# Shaping an antibody interface against DinB

This site on the bacterial damage-inducible protein DinB mixes carboxylates, amides and a histidine with nonpolar side chains, spread over helices and loops. An antibody Fv must cover that surface while compensating polar groups for the water they lose.

Target sequence: MNKLIERLDKAFSLTEDLVNGLTIQELALTLGDLPSNIIGEQVWCIVGARESYLQAIIHNEWIGFSCSLNDLSSHSSVMDSLETSSRSLMENIQSVELNDTQTDFLFTLLEHEVMHHGQLIRYMYGNKLTFPESWTKRYTV

Starting Fv: VH: QVQLVQSGAEVKKPGASVKVSCKAFGYTSTNSMVHWVRQAPGQGLEWVGWIVLSDGLTNYAQKFQGRVTMTRDTSISTAYMELSRLRSDDTAVYYCARKKGAKTPEYIWGQGTMVTVSS VL: DIQMTQSPSSVSASVGDRVTIACRASHVVGSNLNWYQQRPGKAPQLLIYAASSLASGVPSRFSGSGSGTDFTLTINSLQPEDFATYYCQQDYYIQWTFGGGTKLEIK

This is the structural model for those sequences.
């Protein structure tokens, strides 16, 4: 359990580092001519998954996807949503024993966020954007 | 069509234990949590704890830690709350609450079980 | 520990009045805020879940609003059956917390 929480915290910090290093204009970038959403919508999905899997843990069952981030045109709103969703999750899980179902939701959340990191690497390369140092240390970028 | 039916009123002496039951009807899932809440006469609602029906994992309010034990018997769709070393201030109506169904945040409540602790 | 503060603790009103009850959480609870009605001698009944969603069978004169830490229950055009005690409750944290209650009395 401590290692899973540590890995979640690391993944969350990596997402914050990436987005903090992007401008609001860069959050609107797509993957060139390929069918894609924008970087900001990738981040929207990350925030929504953090919030939705937290609710699944609290209720001991999946109750659907929802996301409170509704302003992708404000860098501070995006950063606030990332920071708040990270804090809310950690505050709820660090002092409570979790069962196998709840732990599986945490593994699924970690997998989901790391999958988005893989996608975001393509957006960064496709738009010739510079990775933060934490990403070059964590990933082969 | 989901409902929770609780066991009947109980009168206990200080130092005894009480075990309250909560039977669910119209439910097929065991992934749900059953919450227990009490209300002393003329007072507000106080959360006691929860139990996960599928595996028996429990979480208790710190005030009750060491005195409360929650269990379940999934074969009869019943959750239990046992409170030991009863005191007069444990006199309350004890409620169980559970989600109305899958994928909903709506809760339904049992009718309540009055537990009176008096010498 | 998260605290839920309701105000006022009691209110006197007449049939047909509009009543507003506030609930404040000491920590952010998002929209995970429920409202219950409890008539004397009865179990609590859910009115509002997820801050603003009406529970099944609840009249439309009840409404909830707010997010984060500040929430409001509004009852429009009070009916005789609405004289009861109202509780807010957060389910954002694994452990539930209830407000102290607001007793709505007939004037």

Every binding verdict here comes from scoring predicted structures, so neither structures nor outcomes are measured. Numbering is sequential along each chain and follows no antibody scheme. Each mutant is built on and compared with the current lead, initially the starting Fv.

## Heavy-chain contacts with a DinB loop and helix

Is the mutant with heavy-chain p.Leu57Tyr and p.Ala102Gly going to bind DinB worse?

Prediction: Yes, worse. Heavy-chain Leu57 rests against target Glu97, Leu98 and Asn99, while heavy-chain Ala102 grazes target Glu61. The mutant cannot be placed reliably on DinB. A bulkier ring or a more flexible backbone could be responsible, but the pair does not separate them.

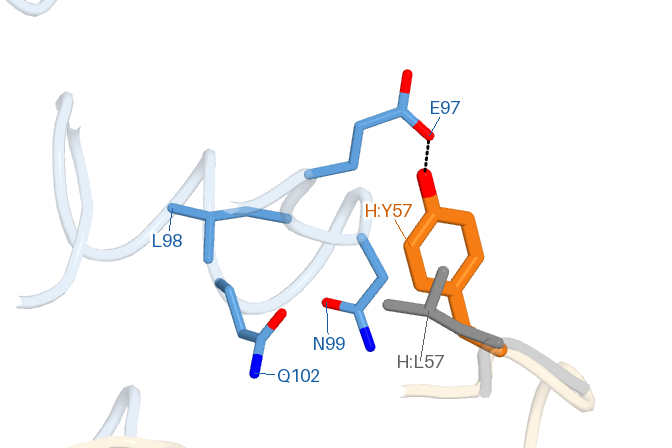
Heavy-chain p.Leu57Tyr beside target Glu97, Leu98, Asn99 and Gln102, with the old side chain gray, the new one orange and target residues blue. Here and below, any dashes link polar atoms that lie close in one sampled model; only those that persist from model to model count as bonds in the text.

Would heavy-chain p.Tyr107Leu compromise the antibody's hold?

Prediction: Yes, it probably would. Heavy-chain Tyr107 lies against target His59 and hydrogen-bonds to it. Leucine has neither ring nor hydroxyl, but with no dependable model of the bound mutant, the cause is uncertain.

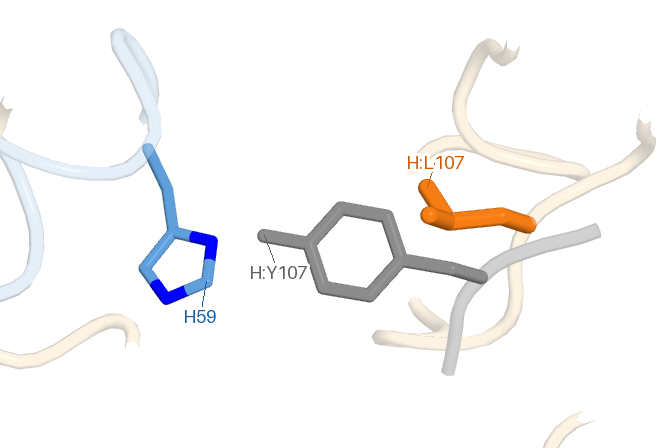
Heavy-chain p.Tyr107Leu beside target His59.

What does heavy-chain p.Leu57His do to target engagement?

Prediction: Probably little, and the current lead stays. Histidine keeps leucine's packing against target Glu97, Leu98 and Asn99 and adds a hydrogen bond to the Glu97 backbone. Hydrogen bonds lost elsewhere, from heavy-chain Asn31 to target Asn60 and from light-chain Tyr92 to target Ser88, may offset that gain.

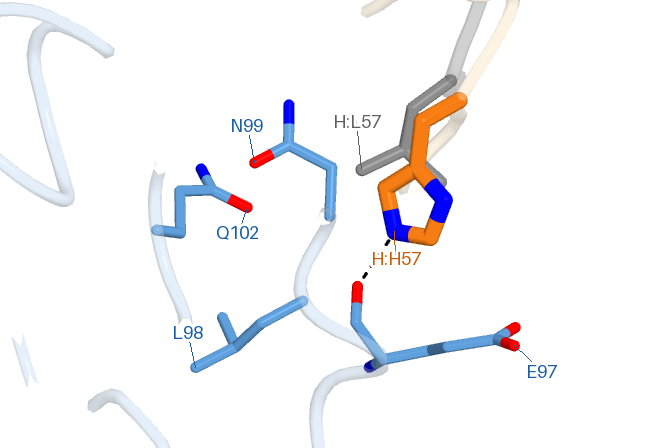
Heavy-chain p.Leu57His beside target Glu97, Leu98, Asn99 and Gln102.

## Both chains along the helices and adjoining loops

Does the mutant with light-chain p.Asn32Arg and p.Ile94Leu lose or gain affinity?

Prediction: It loses affinity. Light-chain Asn32 hydrogen-bonds to target Gln55. Light-chain Ile94 touches target Val96 and forms a backbone hydrogen bond with target Asn92. The mutant gives no convincing bound arrangement, and neither replacement can be blamed alone.

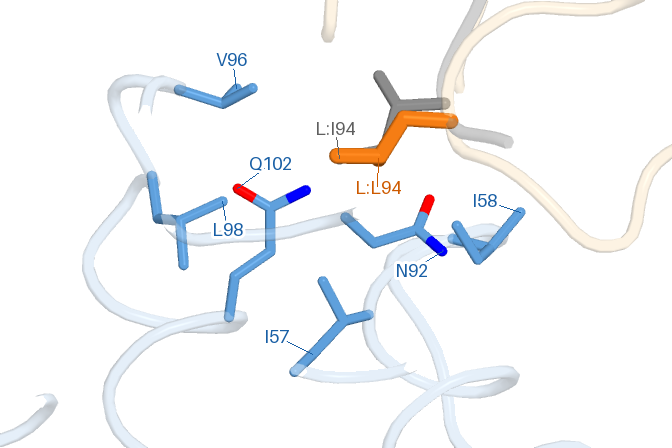
Light-chain p.Ile94Leu among target residues including Ile58, Asn92 and Val96.

What is the binding consequence of heavy-chain p.Gly101Lys with light-chain p.Asp91Thr?

Prediction: None. Heavy-chain Gly101 only brushes target Glu61, and lysine finds no lasting partner. Light-chain residue 91 stays marginal to target Gln55 and Ile58. Light-chain Asn32 loses its hydrogen bond without evident net cost, and the pair is not kept.

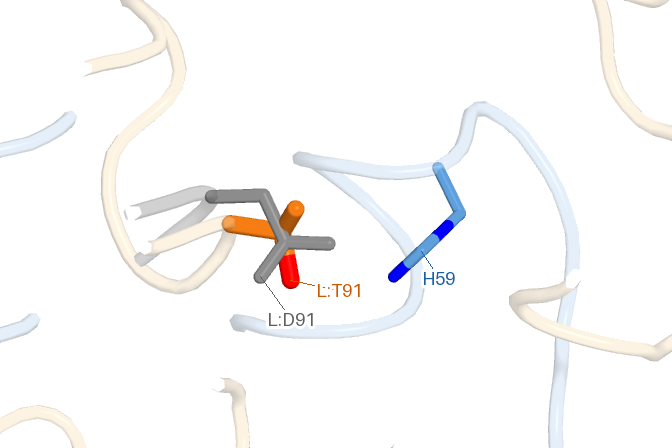
Light-chain p.Asp91Thr beside target His59.

Is the heavy-chain p.Tyr107Lys mutant going to bind worse?

Prediction: No, about equally, so tyrosine stays. Lysine hardly reaches target His59, giving up tyrosine's packing and hydrogen bond, so those contacts appear dispensable. Since leucine fares worse, a long side chain with a polar end may suit this position, though the contacts do not explain the difference.

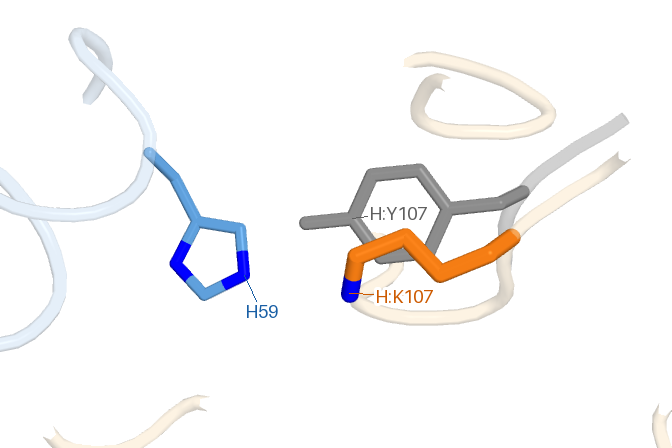
Heavy-chain p.Tyr107Lys beside target His59.

Would heavy-chain p.Leu57Thr loosen the hold on DinB?

Prediction: Yes, most likely. Leucine's packing along target Glu97 to Asn99 gives way to a complex too uncertain to interpret. Threonine is short and branches near the backbone, so it may fail to span a gap that both leucine and histidine cross.

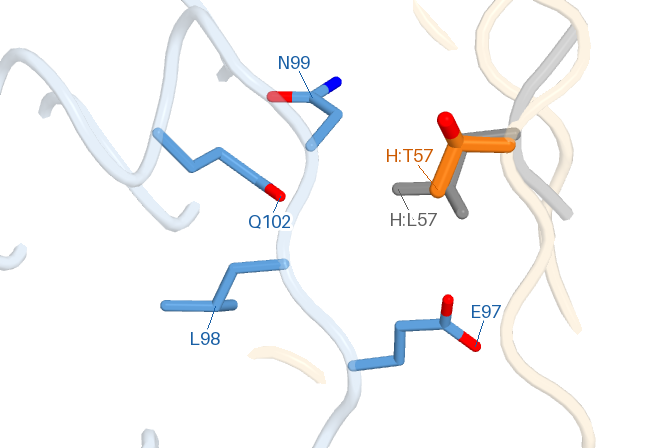
Heavy-chain p.Leu57Thr beside target Glu97, Leu98, Asn99 and Gln102.

How do heavy-chain p.Lys99His and light-chain p.Tyr93Lys together affect engagement?

Prediction: They probably weaken it. Heavy-chain Lys99 hydrogen-bonds to target His59 and forms a salt bridge with target Glu61. Light-chain Tyr93 hydrogen-bonds to target Glu91 and leans on target Asn92. No trustworthy complex emerges. A shorter, mostly neutral histidine could forfeit the salt bridge, but losing the aromatic ring could also matter.

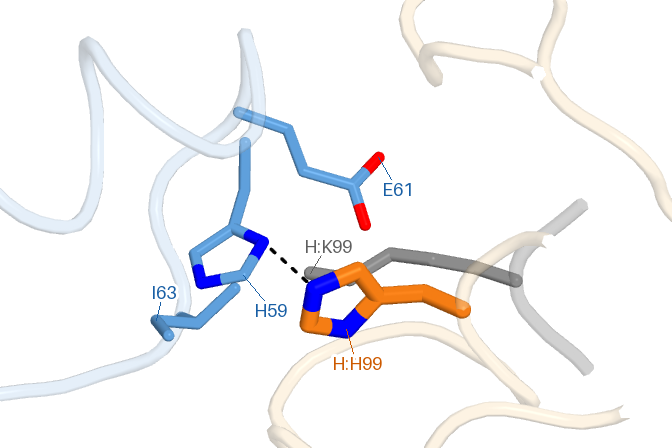
Heavy-chain p.Lys99His beside target His59, Glu61 and Ile63.

## The light-chain loops and CDR-H3

Is affinity lost or gained with light-chain p.Gly30Ile and p.Tyr93Phe?

Prediction: Gained, and this mutant becomes the current lead. Where glycine has no steady contact, light-chain Ile30 meets target Glu51 and Ser68. Light-chain Phe93 still covers target Asn92 but lacks the hydrogen bond to target Glu91. Added packing plausibly helps, although neither replacement is tested alone.

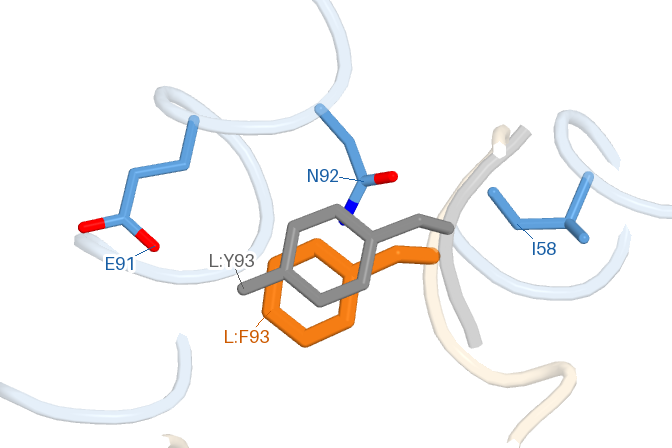
Light-chain p.Tyr93Phe beside target Ile58, Glu91 and Asn92.

Which verdict describes the effect of heavy-chain p.Pro105Leu on binding?

Prediction: Improvement. Proline makes no consistent contact, whereas leucine settles against target His59 and Ile63, probably burying nonpolar surface. Heavy-chain Met33 and Tyr107 also recover contacts with target His59 that the previous mutant loses. The replacement is carried forward.

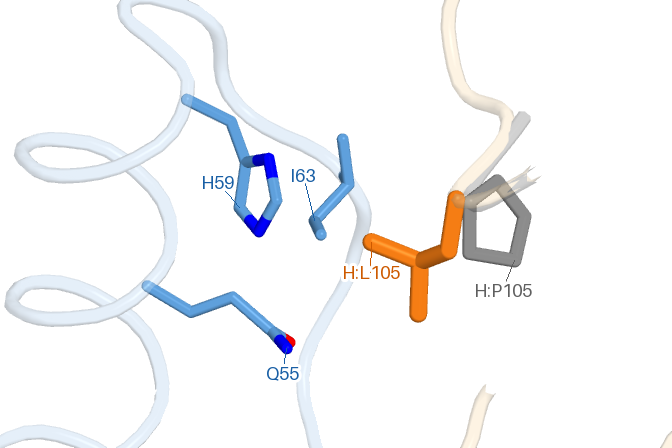
Heavy-chain p.Pro105Leu beside target Gln55, His59 and Ile63.

Is the light-chain p.Phe93Pro mutant going to bind worse?

Prediction: Yes, far worse. Phenylalanine lies against target Asn92, and the mutant has no credible placement. Proline removes the aromatic face and restricts the backbone, which may also disturb the contacts of neighboring light-chain Tyr92 and Ile94.

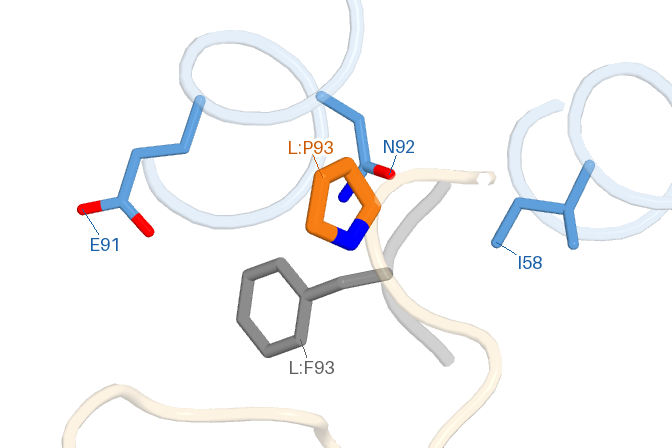
Light-chain p.Phe93Pro beside target Ile58, Glu91 and Asn92.

## The DinB surface around His59 and Asn60

Would heavy-chain p.Val52Ile compromise the hold on DinB?

Prediction: Unlikely; the hold probably tightens, and isoleucine joins the current lead. Both side chains sit against target Asn60, while heavy-chain Asp55 loses its packing against target Asn99. The extra carbon may fill space better, but the contacts alone do not explain the gain.

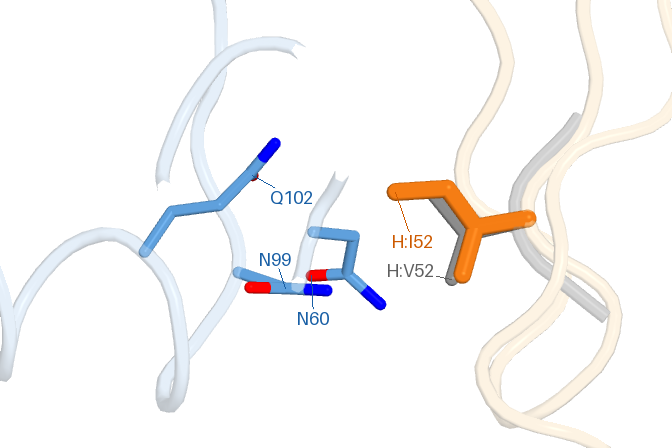
Heavy-chain p.Val52Ile beside target Asn60, Asn99 and Gln102.

What follows for engagement from heavy-chain p.Leu105His?

Prediction: Probably weaker engagement. In the current lead, leucine contacts target Gln55, His59 and Ile63. Histidine merely skims Ile63, and heavy-chain Tyr107 loses its hydrogen bond to target His59. Taken with proline, this suggests that the patch prefers a projecting aliphatic side chain.

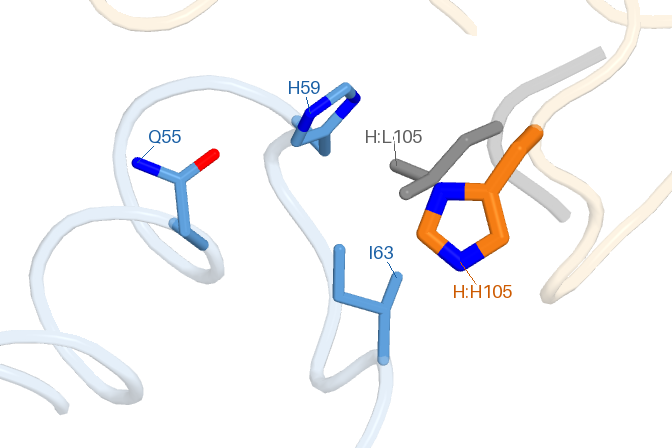
Heavy-chain p.Leu105His beside target Gln55, His59 and Ile63.

Does combining heavy-chain p.Lys99Arg with light-chain p.Asn32Tyr lose or gain affinity?

Prediction: It gains affinity, and both replacements are kept. Arginine preserves the salt bridge to target Glu61 and the packing against target His59, though not the hydrogen bond to that histidine. Tyrosine trades asparagine's hydrogen bond to target Gln55 for packing, and hydrogen-bonds to target Ser66. Its longer reach may help, but the credit belongs to the pair.

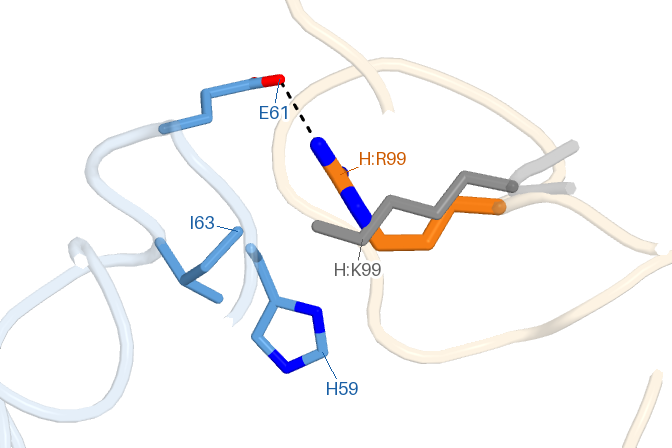
Heavy-chain p.Lys99Arg beside target His59, Glu61 and Ile63.

What effect does light-chain p.Asp91Pro have on binding?

Prediction: None. Aspartate lightly touches target Gln55, Ile58 and His59, and proline just brushes Ile58. With so little contact at stake, the position seems tolerant, as the threonine mutant also suggests. Aspartate stays.

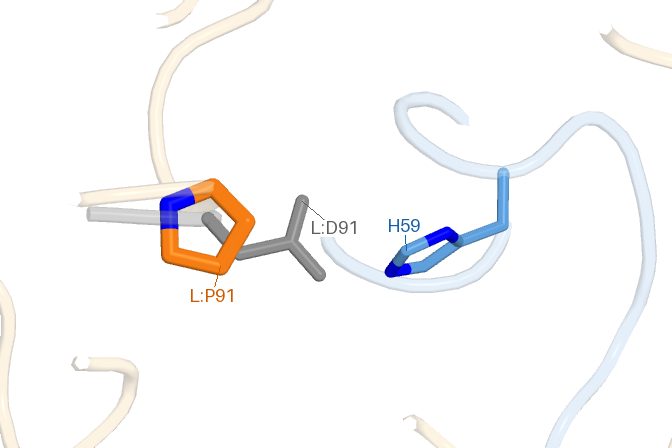
Light-chain p.Asp91Pro beside target His59.

## The whole interface

The best design carries heavy-chain p.Val52Ile, p.Lys99Arg and p.Pro105Leu with light-chain p.Gly30Ile, p.Asn32Tyr and p.Tyr93Phe. Its predicted binding is far better than that of the starting Fv, and its interface is modelled with confidence.

Final Fv: VH: QVQLVQSGAEVKKPGASVKVSCKAFGYTSTNSMVHWVRQAPGQGLEWVGWIILSDGLTNYAQKFQGRVTMTRDTSISTAYMELSRLRSDDTAVYYCARRKGAKTLEYIWGQGTMVTVSS VL: DIQMTQSPSSVSASVGDRVTIACRASHVVISYLNWYQQRPGKAPQLLIYAASSLASGVPSRFSGSGSGTDFTLTINSLQPEDFATYYCQQDYFIQWTFGGGTKLEIK

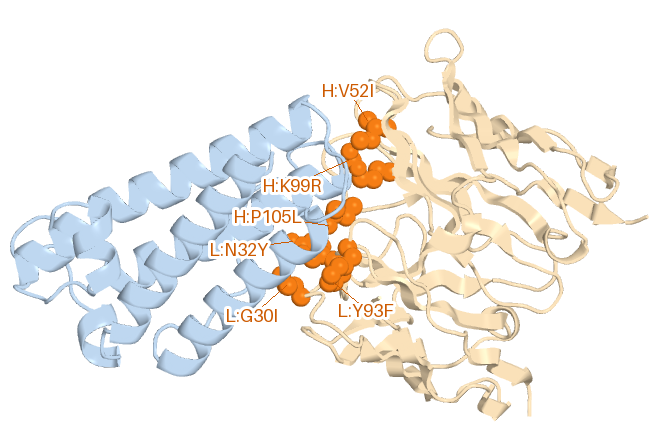
The final complex, with DinB pale blue, the Fv pale orange and side chains that differ from the start as orange spheres.

Around target His59 to Ile63, the predictions favor aliphatic packing beside a salt bridge: leucine at heavy-chain 105, isoleucine at heavy-chain 52, and a long cation at heavy-chain 99 facing target Glu61. Heavy-chain 107 accepts tyrosine or lysine, and heavy-chain 57 accepts leucine or histidine against target Glu97 to Asn99.

On the light chain, they favor isoleucine at 30 against target Glu51, tyrosine at 32 reaching target Gln55 and Ser66, and an aromatic ring at 93 over target Asn92, although these gains come from paired replacements. Light-chain Tyr92 and Ile94 remain, forming backbone hydrogen bonds with target Asn92.

The predictions disfavor threonine at heavy-chain 57, histidine at heavy-chain 105, leucine at heavy-chain 107 and, above all, proline at light-chain 93.